Researcher: What is the target, and where is the site?

Modeller: It is a DNA binding protein from an unclassified Caudoviricetes virus. The site is a mostly helical surface with adjoining loops. Every structure and outcome here is a computed prediction, not a laboratory measurement.

Researcher: The target sequence is: MTGVNLRLIVAISGKKEVLQEMALMTIEDMKKRFGVDQKTIYNWRKHRGMPFIKIGKEIYFREESIQQWLEQKEKVAK

The starting antibody Fv, numbered sequentially along each chain, is: VH: EVQLVQSGAEVKKPGASVKVSCKASGYTFLMYAMHWVRQAPGQGLEWIGGIIVILGKAIYRRKFQGRVTMTADTSTSTVYMELSSLRSEDTAVYYCARAGVEGWAYWGQGTLVTVSS VL: DVQVTQSPSSLSASVGDRVTITCRSSQSVTKSSGDNDLSWYLHKPGKAPQLLIYEISKRASGVPDRFSGSGSGTDFTLTISSLQPEDFATYYCMQSDGMRATFGQGTKVEIK

What does light-chain S33W in CDR-L1 do?

Modeller: The mutant is predicted to bind more weakly than the start, our first reference. Neither has a reliable pose, so contacts cannot explain why.

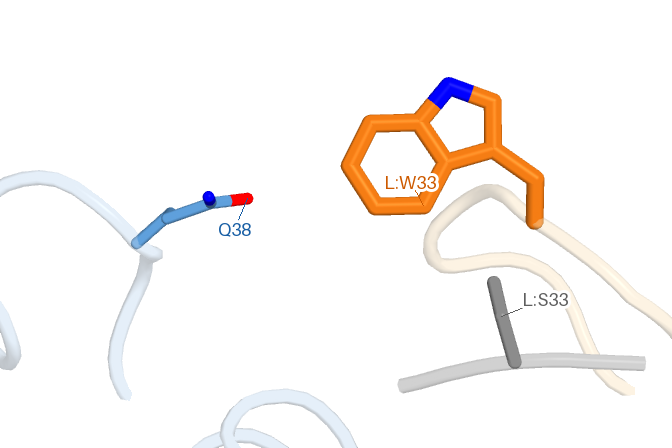
Light-chain S33W is shown near target Gln38, with the old binder overlaid on the new pose, the old side chain gray, the new orange and target residues blue. In every panel, a dashed line is a polar contact in that particular model; a bond that most other predictions lack is treated as absent in the text.

Researcher: And heavy-chain A33Y + light-chain G98F?

Modeller: Predicted binding is weaker. The pair adds aromatic rings to CDR-H1 and CDR-L3, but the placement stays uncertain.

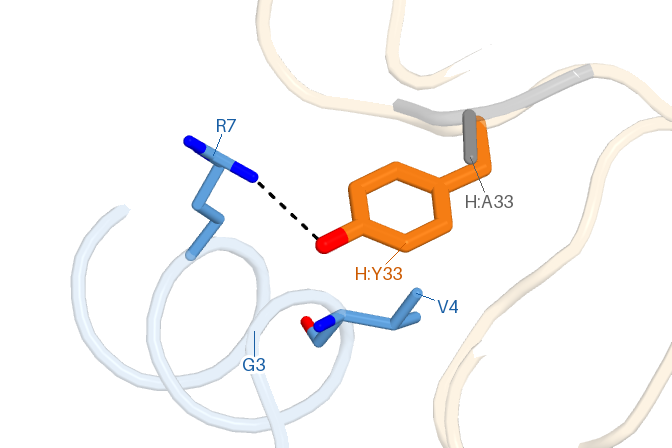
Heavy-chain A33Y appears with target Gly3, Val4 and Arg7, the old binder overlaid on the new pose.

Researcher: What about light-chain S33N?

Modeller: It is also expected to bind more weakly. The polar amide brings no dependable pose to interpret.

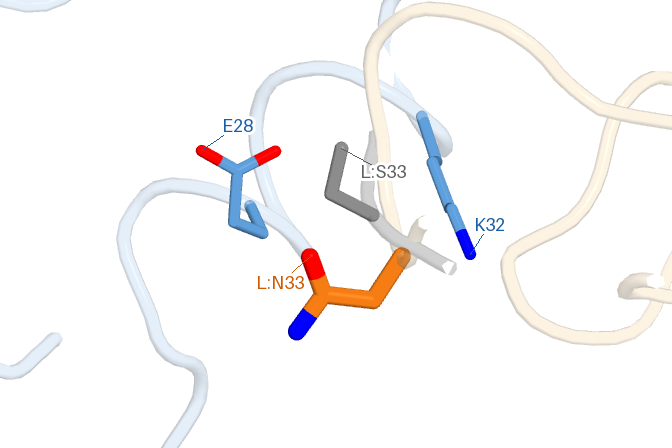
Light-chain S33N is shown with target Glu28 and Lys32.

Researcher: Heavy-chain A33Y alone?

Modeller: That is predicted to bind more weakly, again without a settled pose. The tyrosine is therefore unfavorable even without the light-chain substitution.

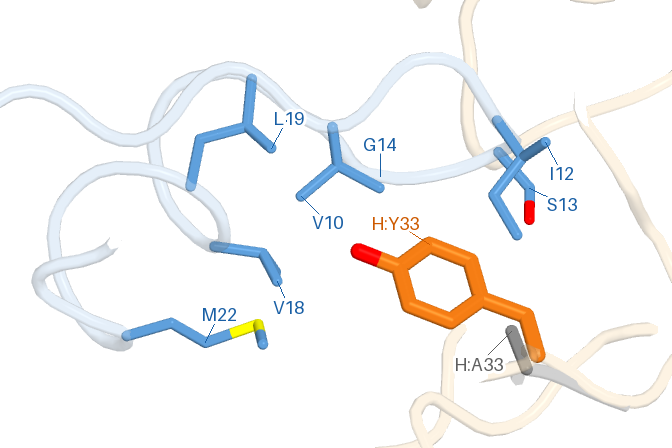
Heavy-chain A33Y appears with target Val10, Ile12, Leu19 and Met22, the old binder overlaid on the new pose.

Researcher: How does light-chain S33D fare?

Modeller: Modelled binding weakens, and the pose is unresolved. Serine outperforms aromatic, amide and acidic replacements here.

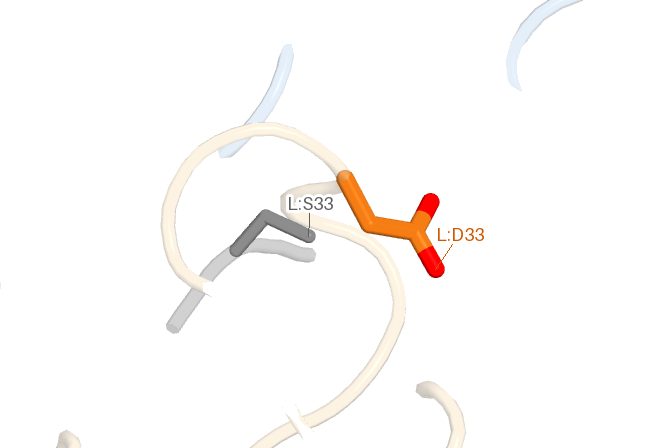
Light-chain S33D has no target residue near enough to draw, with the old binder overlaid on the new pose.

Researcher: And heavy-chain A33V?

Modeller: Even this modest enlargement is predicted to bind more weakly. No trustworthy contacts account for it.

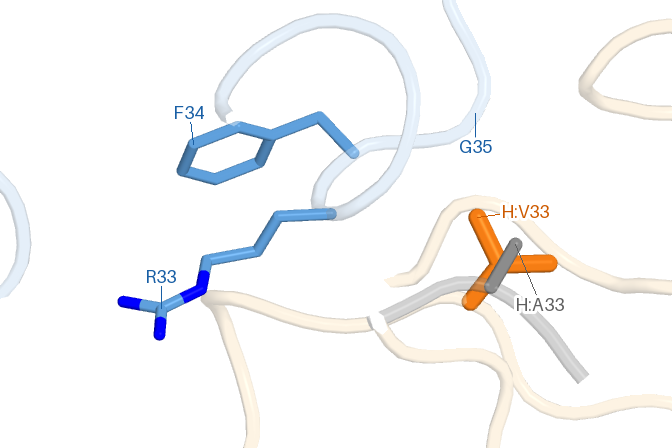
Heavy-chain A33V is shown with target Arg33, Phe34 and Gly35.

Researcher: Heavy-chain G100W, in CDR-H3?

Modeller: The prediction is weaker binding. Replacing glycine could restrict the loop, but there is no firm pose to check that against.

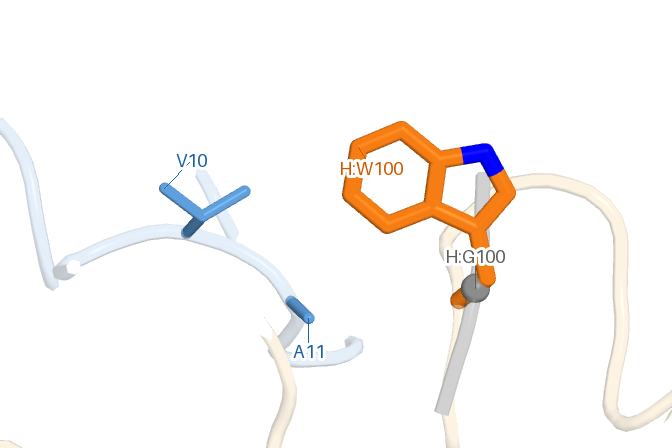
Heavy-chain G100W appears with target Val10 and Ala11, the old binder overlaid on the new pose.

Researcher: What of light-chain K58S, in CDR-L2?

Modeller: It is computed to bind more weakly. A positive charge goes, the placement remains unclear, and the start is still the reference.

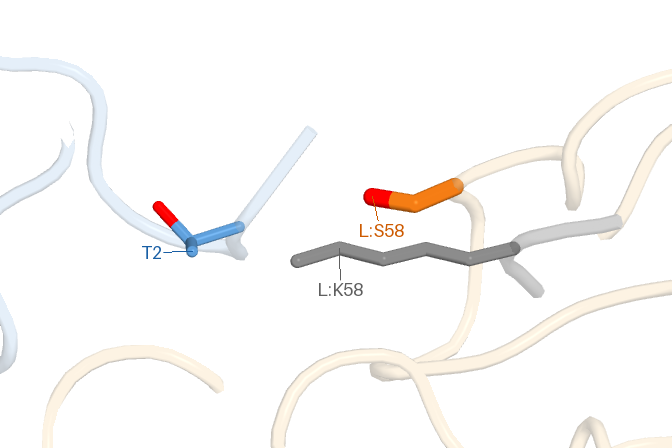
Light-chain K58S is shown with target Thr2.

Researcher: And heavy-chain L55E, in CDR-H2?

Modeller: This mutant is predicted to bind far more tightly and becomes the reference. Where leucine gives no reliable pose, glutamate forms a salt bridge with target Arg48, and both hydrogen-bonds to and rests against target Trp44. A carboxylate meeting a positive charge and a hydrogen-bond donor together plausibly anchors the antibody.

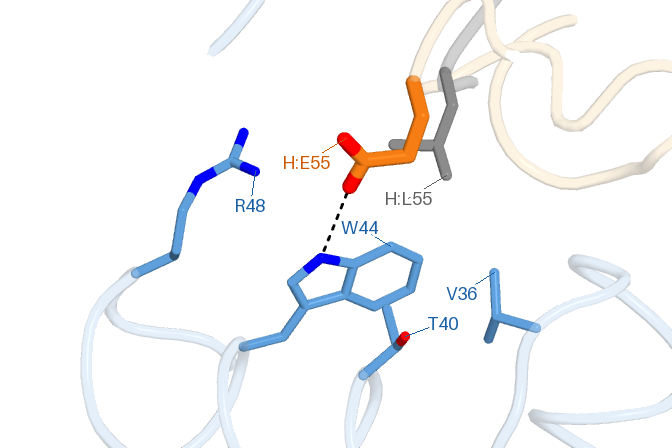
Heavy-chain L55E is shown with target Val36, Thr40, Trp44 and Arg48.

Researcher: What about heavy-chain E55D + light-chain K31S?

Modeller: Predicted binding is far weaker, and the pose becomes uncertain. Aspartate keeps the charge but is one carbon shorter, so it may not reach target Trp44 and Arg48. Light-chain Lys31 has no consistent target contact in the reference, though its replacement could also contribute.

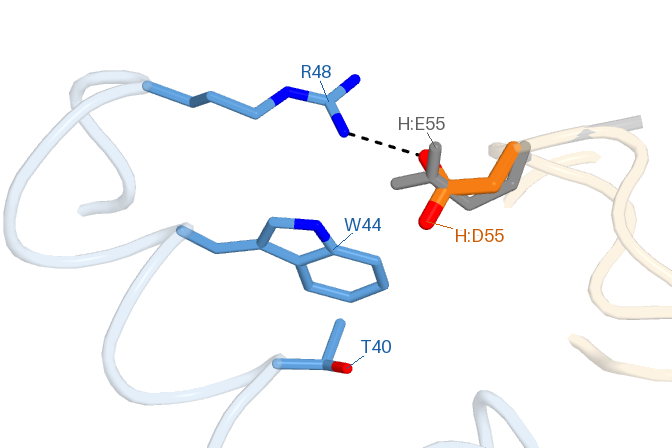
Heavy-chain E55D is shown with target Thr40, Trp44 and Arg48.

Researcher: Heavy-chain I54A, in CDR-H2?

Modeller: It is expected to bind more tightly and joins L55E in the reference. Isoleucine touches target Phe34, Trp44, Trp69 and Leu70, while alanine keeps Phe34 and Trp44. Elsewhere, light-chain Met99 gains contact with target Val36 and Asp37, and heavy-chain Ile52 loses target Gly35. The smaller side chain may let the antibody settle more favorably.

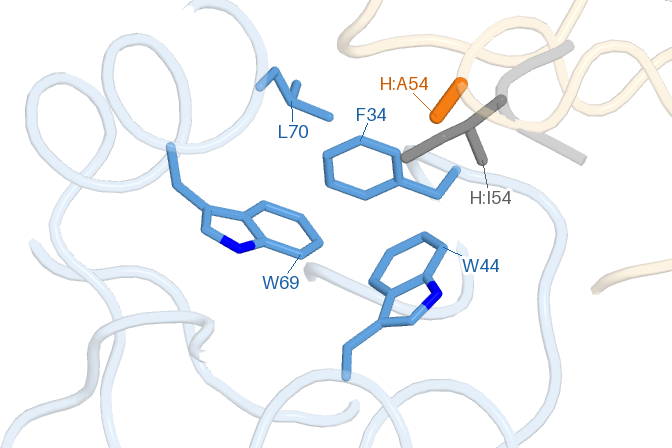
Heavy-chain I54A is shown with target Phe34, Trp44, Trp69 and Leu70.

Researcher: How about heavy-chain E102L, in CDR-H3?

Modeller: That mutant is predicted to bind more weakly. Glutamate lies against target Met1 and Thr2 and hydrogen-bonds to the Thr2 backbone, whereas leucine only grazes target Gln20. Losing that polar attachment may be the cost.

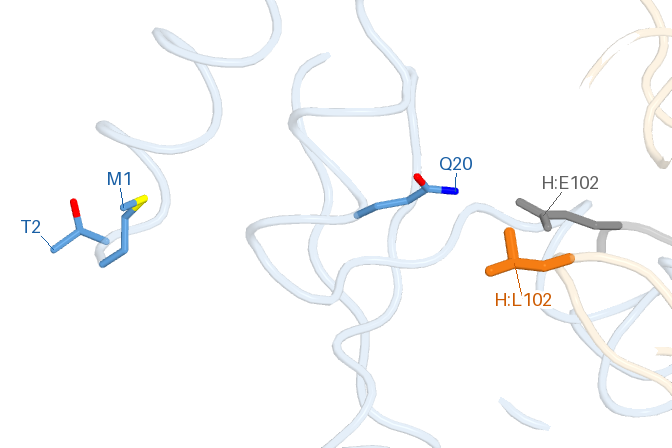
Heavy-chain E102L is shown with target Met1, Thr2 and Gln20.

Researcher: And heavy-chain V101N + light-chain G98L?

Modeller: Together they are predicted to bind more tightly, and both enter the reference. In CDR-H3, valine touches target Thr2 and Asp29; asparagine hydrogen-bonds to target Asp29 and Arg33 and sits against both and Lys32. An amide can donate and accept hydrogen bonds, which suits these mixed charges.

In CDR-L3, glycine only brushes target Lys31, Gly35 and Val36, while leucine packs against target Lys31, Lys32 and Asp37, perhaps using the lysines' hydrocarbon stems. Light-chain Met99 loses its contacts with target Val36 and Asp37. Neither substitution can be credited alone.

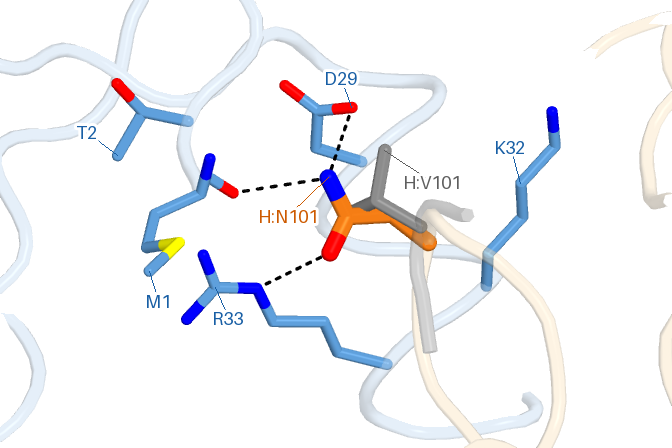
Heavy-chain V101N is shown with target Thr2, Asp29, Lys32 and Arg33.

Researcher: Light-chain D35E, in CDR-L1?

Modeller: Predicted binding is essentially unchanged, so the reference keeps aspartate. Both acids form a salt bridge with target Lys31. Glutamate avoids aspartate's close approach to the like charge of target Glu28, with no evident benefit.

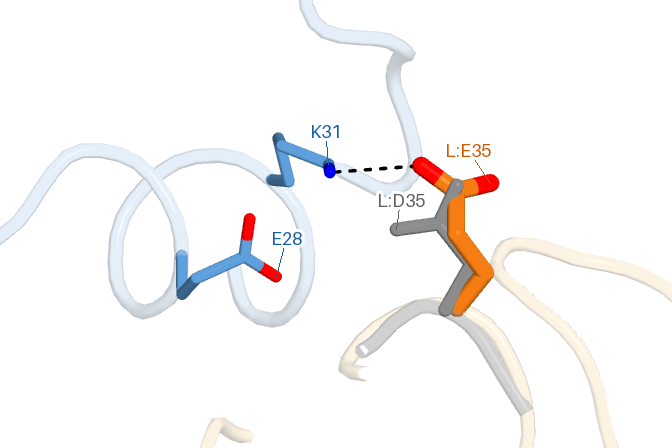
Light-chain D35E is shown with target Glu28 and Lys31.

Researcher: What does heavy-chain I52T + N101Q do?

Modeller: It weakens modelled binding. Threonine in CDR-H2 retains isoleucine's contacts with target Gly35 and Val36. Glutamine still touches target Asp29 and hydrogen-bonds to Arg33, but loses the Asp29 hydrogen bond and the packing against Lys32 and Arg33. Heavy-chain Met31 also loses target Gln67. The longer amide may fit less well, although the effects are not separated.

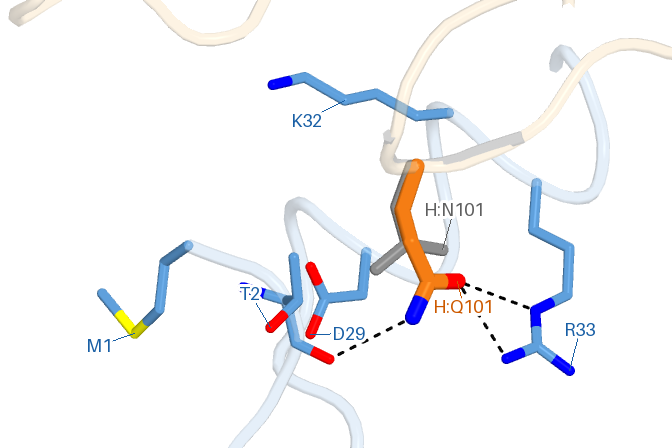
Heavy-chain N101Q is shown with target Asp29, Lys32 and Arg33.

Researcher: Heavy-chain Y32E, in CDR-H1?

Modeller: The mutant is expected to bind far more weakly. Tyrosine lies against target Arg33 and hydrogen-bonds to it, while glutamate leaves no dependable pose. An opposite charge apparently cannot replace that ring and its hydrogen bond.

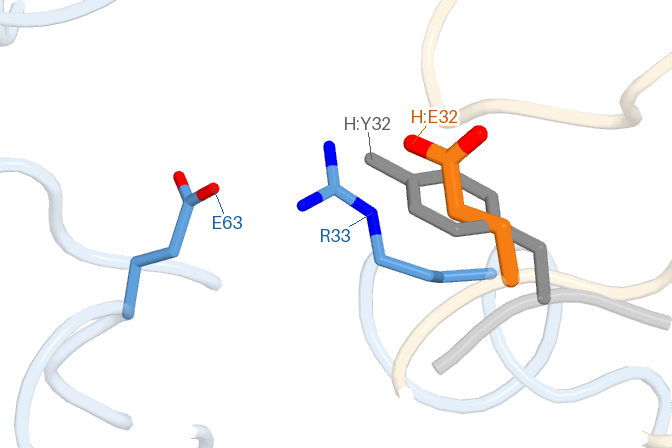
Heavy-chain Y32E is shown with target Arg33 and Glu63.

Researcher: And heavy-chain M31Y + Y32W?

Modeller: Much weaker binding is predicted, with no settled pose. In the reference, methionine nestles among target Arg33, Phe34, Glu63, Ile66, Gln67 and Leu70, beside the tyrosine holding Arg33. Bulkier rings may not fit, but either substitution could be responsible.

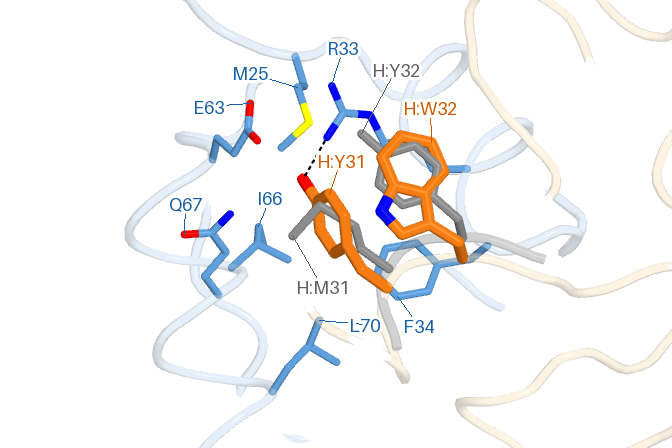
Heavy-chain M31Y + Y32W is shown with target Arg33, Phe34, Glu63, Ile66, Gln67 and Leu70.

Researcher: Which design is best overall?

Modeller: The one with heavy-chain I54A + L55E + V101N and light-chain G98L. It has a confidently modelled interface and is predicted to bind far more tightly than the start. Its sequence is: VH: EVQLVQSGAEVKKPGASVKVSCKASGYTFLMYAMHWVRQAPGQGLEWIGGIIVAEGKAIYRRKFQGRVTMTADTSTSTVYMELSSLRSEDTAVYYCARAGNEGWAYWGQGTLVTVSS VL: DVQVTQSPSSLSASVGDRVTITCRSSQSVTKSSGDNDLSWYLHKPGKAPQLLIYEISKRASGVPDRFSGSGSGTDFTLTISSLQPEDFATYYCMQSDLMRATFGQGTKVEIK

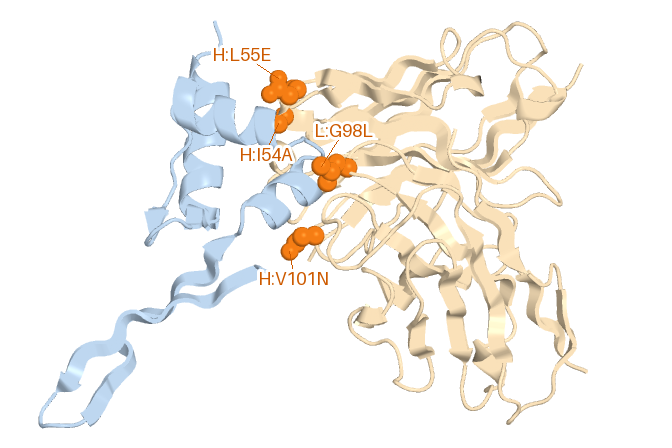
The final complex shows the target in pale blue and the binder in pale orange, with side chains that differ from the start as orange spheres.

Researcher: So what does this target want from a binder?

Modeller: The predictions most clearly favor heavy-chain Glu55, a long acidic side chain reaching target Trp44 and Arg48, next to a small heavy-chain Ala54 against target Phe34 and Trp44. Around target Arg33, they favor keeping the heavy chain's flexible Met31, aromatic Tyr32 and small Ala33, whose backbone hydrogen-bonds to that of the arginine.

They also favor, as a pair, a short amide at heavy-chain 101 for target Asp29 and Arg33, and leucine at light-chain 98 against target Lys31 and Lys32. Acidic light-chain Asp35 and Glu55 form salt bridges with those lysines, respectively.

They argue against glutamate at heavy-chain 32, leucine at heavy-chain 102, and the combinations that enlarge heavy-chain 31 and 32, shorten heavy-chain Glu55 or lengthen heavy-chain Asn101. Matching charge or polarity appears insufficient unless the side chain's length and shape also fit.